User: I have two sequences. What is this target, and where does the nanobody sit on it?
Target: MTPRTLSIERIKEETLPALFADPNSVGQYGTSEEGMSAMNELSSLMEAGAVQKLADSIQAIVTKLADADPQKIARKPSFIDRILGRSIEREVRYRVARQTLESLIAATETYAAEVNHTVKSIDALLAQHADEISDLGVLLQAGREFLAENPRAGVYDKPEMEFDRPRDRFSRKLTNMATLIASHEMSVLQMKLARAHAVDMLDRFAETVSVLVPVWRQNALALISTKNMSPDLIASATKVHQELIQSLASSLQPTQQ
Starting nanobody: DVQLVESGGGSVQAGGSLRLSCAASGRTSSVWSTAWFRQAPGKEREFVVAIGRSSGSTSYADSVKGRFTISVDNAKDTVYLQMNSLKPEDTAVYYCAAFTRSGGYLGSERYWGLGTQVTVSS

Co-folded model of the target and the binder:
Amino acid sequence: MTPRTLSIERIKEETLPALFADPNSVGQYGTSEEGMSAMNELSSLMEAGAVQKLADSIQAIVTKLADADPQKIARKPSFIDRILGRSIEREVRYRVARQTLESLIAATETYAAEVNHTVKSIDALLAQHADEISDLGVLLQAGREFLAENPRAGVYDKPEMEFDRPRDRFSRKLTNMATLIASHEMSVLQMKLARAHAVDMLDRFAETVSVLVPVWRQNALALISTKNMSPDLIASATKVHQELIQSLASSLQPTQQ
Amino acid sequence: DVQLVESGGGSVQAGGSLRLSCAASGRTSSVWSTAWFRQAPGKEREFVVAIGRSSGSTSYADSVKGRFTISVDNAKDTVYLQMNSLKPEDTAVYYCAAFTRSGGYLGSERYWGLGTQVTVSS
């Protein structure tokens, strides 16, 4: 037995004659609990806020990159710091900043995993909506053809039975099914937009980890290994650091909404 | 799954009567309608009659109205087809069908018996 195959001919020849023997079931033609739950499930996914949590966590990394300026890491202790025993070696400041960034990245990886799960859930909902649109289309076409080909279907021999009006109720159900198809098509558009936003945020996290943090690390290490910090070296490191921050800030602006 | 077994077929002269039975077993609670179809040699299978499980309402093909009566014994999960005033054109294999709700759509799945032969000689 093939579970998913809907056939216009089978529905018209087998199901619809039986349906008019059970007027209580006419209103349920074309309904499924799976279709109704799919629309609710998208709302629940968007309310969970996984994409916003990832965006906030990326912003925390950006803030730390700004606060952990390579120049601040590389500064030499002052004469007063040495006298007061407050000298903190440049290597220790680097190690603390690196460890803090590594902790933020690990936390952000947790949110990225949630966003990946959300993308997979949206893909499953897209497939389910495609199936619903297809199935409802077959049911709608079969119903319209049956009514056209069977003008006596739902017409009773006894006058007192005419008040049940199963033919009129069925025709109204077909109109409602056409509206439901349009609603599913709108939900597909909304899901595609939500998916694109989620994927874009995953891409920005990957860029942060693979480009921005390693460049910060290279600049910080270069500055702490130099015994003399020339104005040219300081200016170059400052420019690179500022460019890193500006690039990430720009990449977050249009897609955080 | 629903299994259906028809019985009561046979040969009769025109004007005679036969009573067919369709005994259902398995997940019969999922059945919303039971129907009889028939197929004469060289012809397409055609609807004869259906009965709704919850309402007991019936729908007959025009060719059998007034001559055939469907009934149900819910205690035995059995549907009967009383065929009176039989004509040679009623000669066919008669099939019982159960329509179930699976995957959420009415009639997305249905189950058939193997059929029982009815022969009406003139």

Model: The target is a toxic anion resistance protein from Gammaproteobacteria, possibly just one domain of it. The modelled site is largely helical. Target residues Glu14, Ala18, Leu19 and Ala21 line one helix, loop residues Gly30, Thr31 and Ser32 lie beside it, and Asp135 and Leu139 come from another helix. The nanobody covers this surface with its three CDRs and some framework. Its residues are numbered sequentially, not by an antibody scheme. Structures and binding effects alike are calculated here; none has been measured.

User: The first mutant carries Gly104 to Arg and Glu109 to Val, both in CDR3. What do the old residues do?

Model: Gly104 only grazes target Thr31 and Ser32, and Glu109 has no lasting target contact. The double mutant is predicted to be helpful and becomes the baseline. Arg104 now forms salt bridges with target Glu132 and Asp135 and lies against Glu34, though it also sits near the like-charged Arg4. Val109 still touches nothing. Opposite charges at 104 probably help, but the two mutations aren't separated.

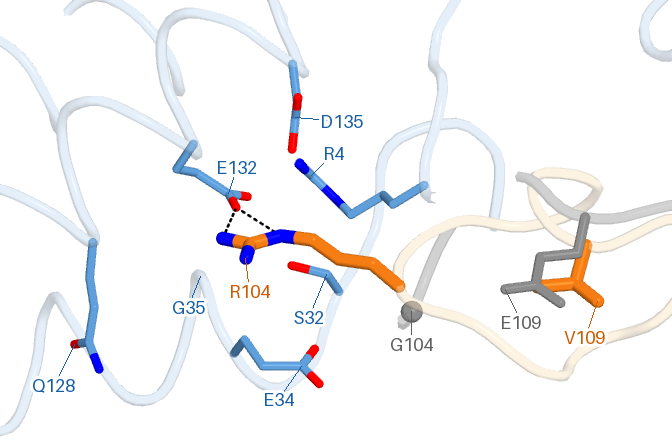
Gly104 to Arg and Glu109 to Val, with the old side chains gray, the new ones orange and target residues including Glu34, Glu132 and Asp135 blue. Here and below, any dashes link polar atoms that lie close in one sampled model; the text counts only contacts that most of the models share.

User: On that baseline, take Ser57 to Leu in CDR2 with Arg101 to Lys in CDR3.

Model: Ser57 lightly meets target Ala21, Pro23 and Met161, while Arg101 hydrogen-bonds to Ser25 and Gln28. Predicted affinity is essentially unchanged, so the baseline stays. Leu57 gains contact with Pro23, Lys158 and Met161, but Lys101 loses both hydrogen bonds. Added greasy contact may offset lost polar contact, though the pair can't show that.

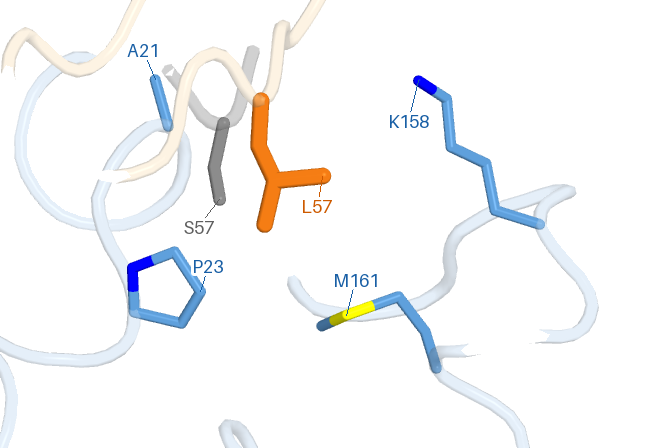
Ser57 to Leu, with target residues Ala21, Pro23, Lys158 and Met161.

User: And Ser33 to Pro in CDR1 with Arg101 to His?

Model: In the baseline, Ser33 hydrogen-bonds to the backbone of target Ala18, and Arg101 again holds Ser25 and Gln28. This mutant is expected to reduce affinity sharply and is dropped. The model gives no reliable placement, so new contacts can't be read. Proline's side chain cannot make serine's hydrogen bond, which may contribute, but histidine's share is unknown.

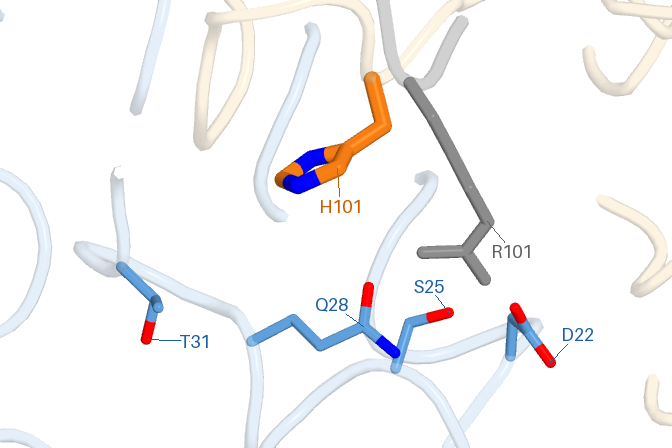
Arg101 to His, laid onto the earlier design's pose, near target Asp22, Ser25, Gln28 and Thr31.

User: Next, Ala50 to Ile in CDR2 and Tyr105 to Gln in CDR3.

Model: Ala50 is a small residue against target Ala18. Tyr105 reaches much further: it touches Leu6, Gly30, Thr31, Ser32, Asp135 and Leu139, and hydrogen-bonds to Glu132. Predicted affinity falls steeply, and the baseline is kept. With no trustworthy pose, the cause stays open; glutamine's lack of an aromatic ring and isoleucine's extra bulk are both plausible culprits.

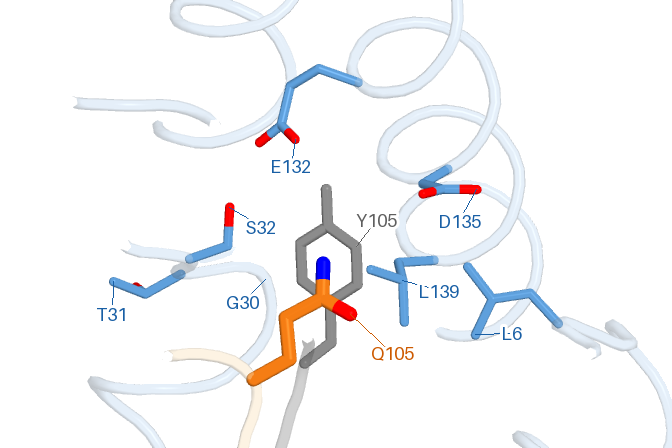
Tyr105 to Gln, laid onto the earlier design's pose, near target Leu6, Gly30, Glu132, Asp135 and Leu139.

User: What about Ser33 to Ala together with Arg104 to Gly?

Model: Ser33 has its hydrogen bond to Ala18's backbone, and Arg104 its salt bridges to target Glu132 and Asp135. The mutant is inferior by the score, by a clear margin but not a collapse, and the baseline stands. Ala33 merely brushes Ala18, and Gly104 does the same to Thr31. Binder Ser54 picks up hydrogen bonds to Asp22 and Asn24, evidently without compensating. Losing polar and charged side chains is the likely reason, shared in unknown proportion.

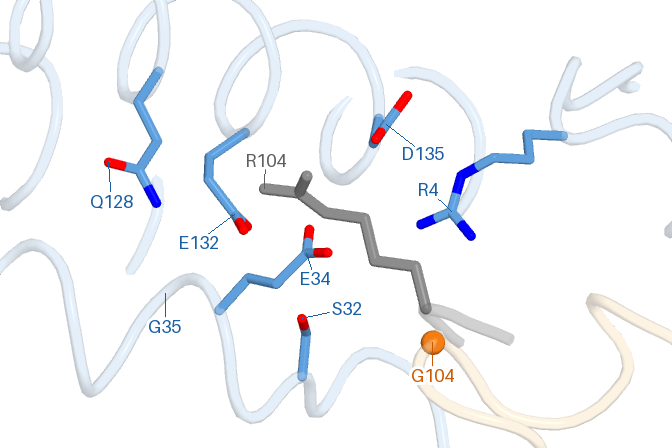
Arg104 to Gly, with target residues Arg4, Glu34, Glu132 and Asp135.

User: Now Arg104 to Lys and Arg110 to Lys, both in CDR3.

Model: Arg104 has the contacts just described, including its closeness to target Arg4. Arg110 forms a salt bridge with target Glu14 but also lies against the like-charged Arg10. The double mutant is superior by the score and becomes the new baseline. Both lysines keep their salt bridges: Lys104 with Glu132 and Asp135, Lys110 with Glu14. Neither is now listed close to a target arginine, so reduced like-charge repulsion may be the gain.

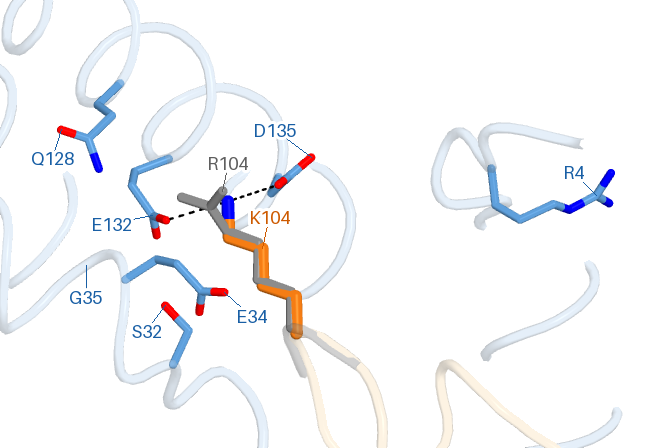
Arg104 to Lys, with target residues Arg4, Ser32, Glu34, Glu132 and Asp135.

User: On this newer baseline, try Ser33 to Trp and Phe99 to Asn.

Model: Ser33 still bonds to Ala18's backbone. Phe99, in CDR3, rests its ring on target Glu14, Thr15 and Ala18. The pair is predicted to be strongly harmful and isn't carried forward. No dependable pose emerges. Tryptophan is much larger than serine, and asparagine gives up phenylalanine's greasy ring; either could be to blame.

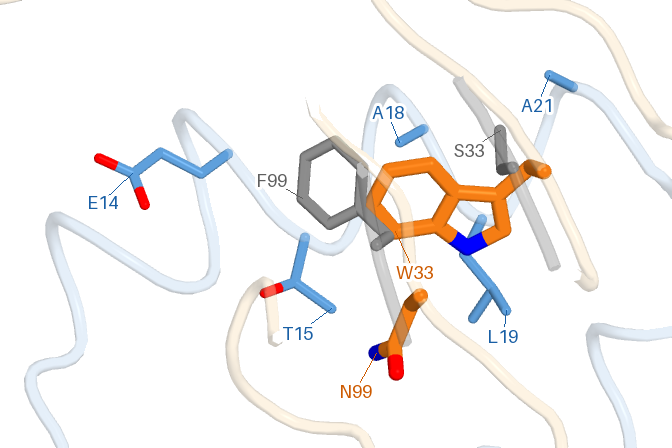
Ser33 to Trp and Phe99 to Asn, with target residues Glu14, Thr15, Ala18, Leu19 and Ala21.

User: Then Ser55 to Pro in CDR2, plus Gly107 to Arg in CDR3?

Model: Both old residues have only light contacts: Ser55 with target Ala21, Asp22, Pro23 and Asn24, Gly107 with Thr15. Even so, predicted affinity is far lower, and the baseline remains. The placement is too uncertain to interpret, and those slight contacts don't explain so large a loss.

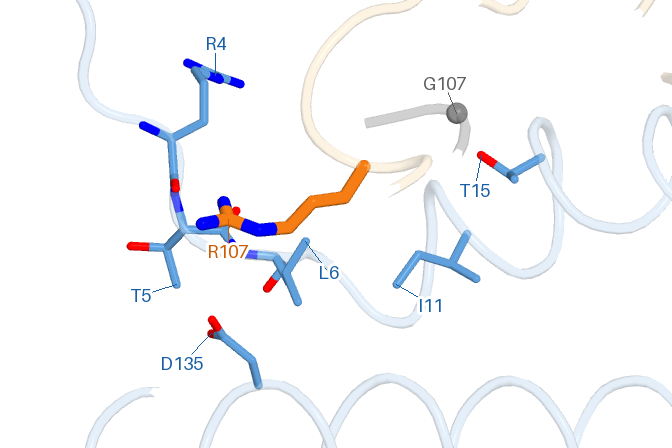
Gly107 to Arg, laid onto the earlier design's pose, near target Arg4, Leu6, Ile11, Thr15 and Asp135.

User: How does Ser33 to Lys with Lys104 to Ala fare?

Model: At stake are Ser33's hydrogen bond and Lys104's salt bridges to target Glu132 and Asp135, along with its contact with Ser32 and Glu34. The mutant is expected to reduce affinity severely, so the baseline is unchanged. Again the pose can't be trusted. Alanine carries no charge to answer the acidic residues, a likely part of the loss, but Lys33 may matter too.

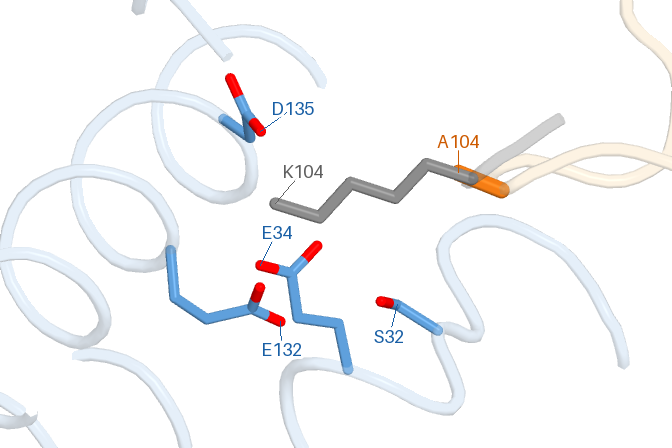
Lys104 to Ala, with target residues Ser32, Glu34, Glu132 and Asp135.

User: Consider Ser55 to Thr and Ser57 to Arg, both in CDR2.

Model: Ser55 has its light contacts with residues 21 to 24 of the target, and Ser57 now sits against Pro23. The mutant is predicted to be harmless, neither gaining nor losing, and the baseline is retained. Thr55 hydrogen-bonds to Ala21's backbone and touches Asn24; Arg57 adds Met161 and a salt bridge with Asp164. Why these extra contacts bring no predicted gain isn't clear from the model.

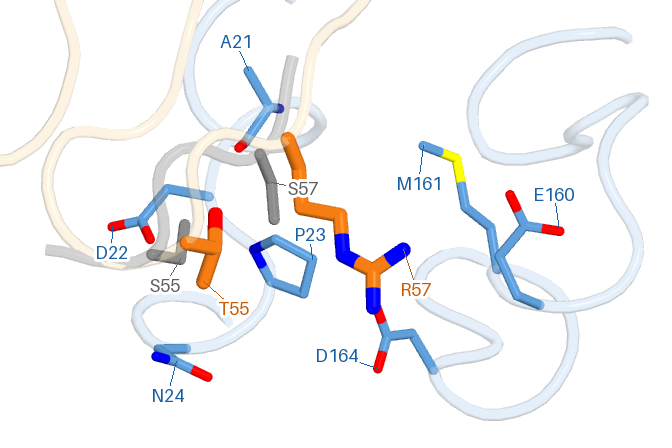
Ser55 to Thr and Ser57 to Arg, with target residues Ala21, Pro23, Asn24, Met161 and Asp164.

User: Next, two glutamines: Trp32 to Gln in CDR1 and Leu106 to Gln in CDR3.

Model: Trp32 covers target Ala18, Leu19 and Asp22, and Leu106 nestles against Ser25 and Gln28. Predicted affinity drops heavily, so this mutant is set aside. Gln32 now meets only Ser25, and Gln106 only Gln28; Arg101 also loses its hydrogen bond to Ser25. Swapping two greasy side chains for polar ones probably weakens the packing, without showing which matters more.

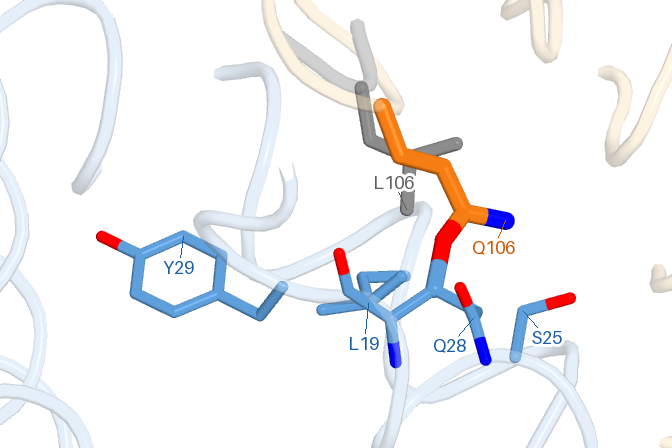
Leu106 to Gln, with target residues Leu19, Ser25, Gln28 and Tyr29.

User: What of Gly52 to Ala in CDR2 with Tyr105 to Trp?

Model: Gly52 skims target Ala21 and Asp22, while Tyr105 has its broad contact and its hydrogen bond to Glu132. By the score, this mutant and the baseline are level, so the baseline stays. Ala52 settles against Asp22. Trp105 keeps the broad contact, adds Leu136, and hydrogen-bonds to Asp135 instead of Glu132. Another large aromatic that can hydrogen-bond seems an adequate stand-in.

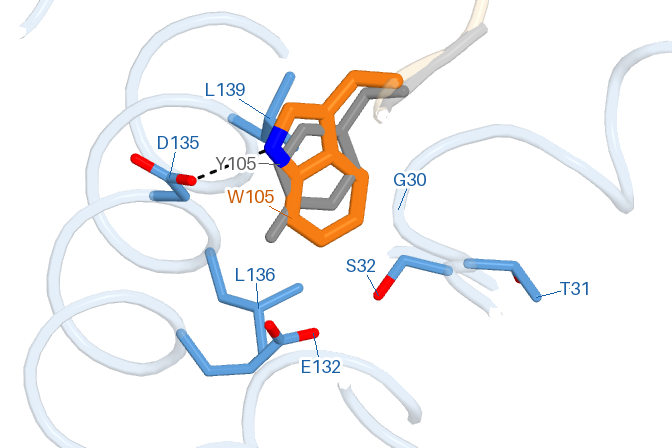
Tyr105 to Trp, with target residues Gly30, Thr31, Glu132, Asp135, Leu136 and Leu139.

User: And Tyr105 to Phe, alongside Ala50 to Val?

Model: Tyr105 has the same role as before, and Ala50 lies on Ala18. The pair is predicted to be badly harmful and is rejected. Phe105 keeps the ring contacts but, lacking the hydroxyl, loses the hydrogen bond to Glu132. Val50 touches Ala18 and Ala21, while binder Asp62 loses its salt bridge with target Arg152. The missing hydroxyl and the bulkier residue 50 are both candidates.

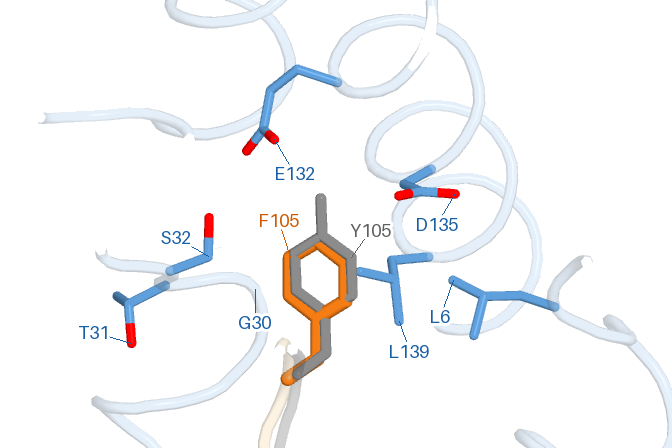
Tyr105 to Phe, with target residues Leu6, Gly30, Thr31, Glu132, Asp135 and Leu139.

User: Now Ser59 to Arg in CDR2 and Lys104 to Leu.

Model: Ser59 sits on target Ala21, and Lys104 has its salt bridges to Glu132 and Asp135. Predicted affinity is much lower, and the baseline holds. Arg59 reaches Phe20 as well as Ala21, but Leu104 retains only a hydrogen bond from its backbone to Ser32. Ser33 and Arg101 also lose hydrogen bonds. An uncharged side chain facing acidic residues is a likely weakness, though Arg59 may contribute.

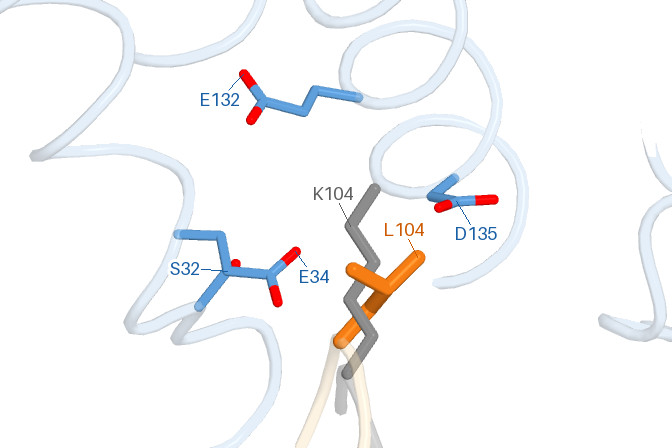
Lys104 to Leu, with target residues Ser32, Glu34, Glu132 and Asp135.

User: Which design is best overall, then?

Model: It is the double-lysine mutant, which differs from the start by Gly104 to Lys, Glu109 to Val and Arg110 to Lys. It is far superior to the start by the score, though its modelled interface is only moderately confident.
Best design: DVQLVESGGGSVQAGGSLRLSCAASGRTSSVWSTAWFRQAPGKEREFVVAIGRSSGSTSYADSVKGRFTISVDNAKDTVYLQMNSLKPEDTAVYYCAAFTRSGKYLGSVKYWGLGTQVTVSS

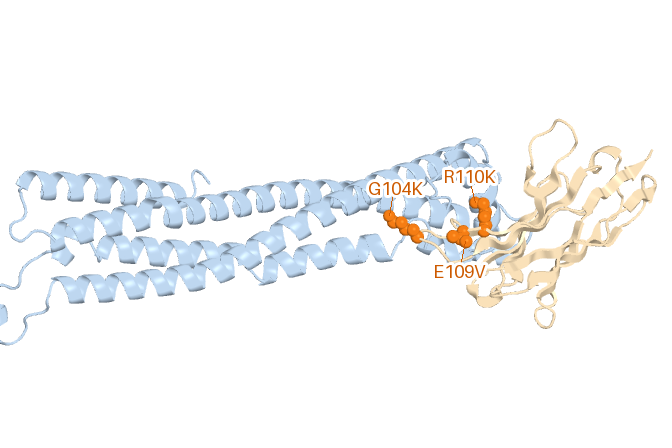
The whole final complex, target pale blue and binder pale orange, with the side chains that differ from the start as orange spheres.

User: So what does this target want from a binder?

Model: The predictions favor a positive side chain at binder position 104, facing target Glu132 and Asp135. Lysine is in the best design, while glycine, alanine and leucine each appear in losing mutants, always with a second mutation. Lysine at 110 suits Glu14.

Position 105 favors a large aromatic that can also hydrogen-bond: tyrosine or tryptophan. Phenylalanine and glutamine both come with large losses, but each was paired with a bulkier residue 50, so keeping Ala50 small is equally prudent.

Keep Ser33, since all four replacements accompany losses. Greasy Trp32, Phe99 and Leu106 also look worth keeping, though none was tested alone. CDR2 position 57 seems tolerant, accepting leucine or arginine without predicted gain. Threonine is tolerated at 55, whereas proline there, paired with Arg107, is best avoided.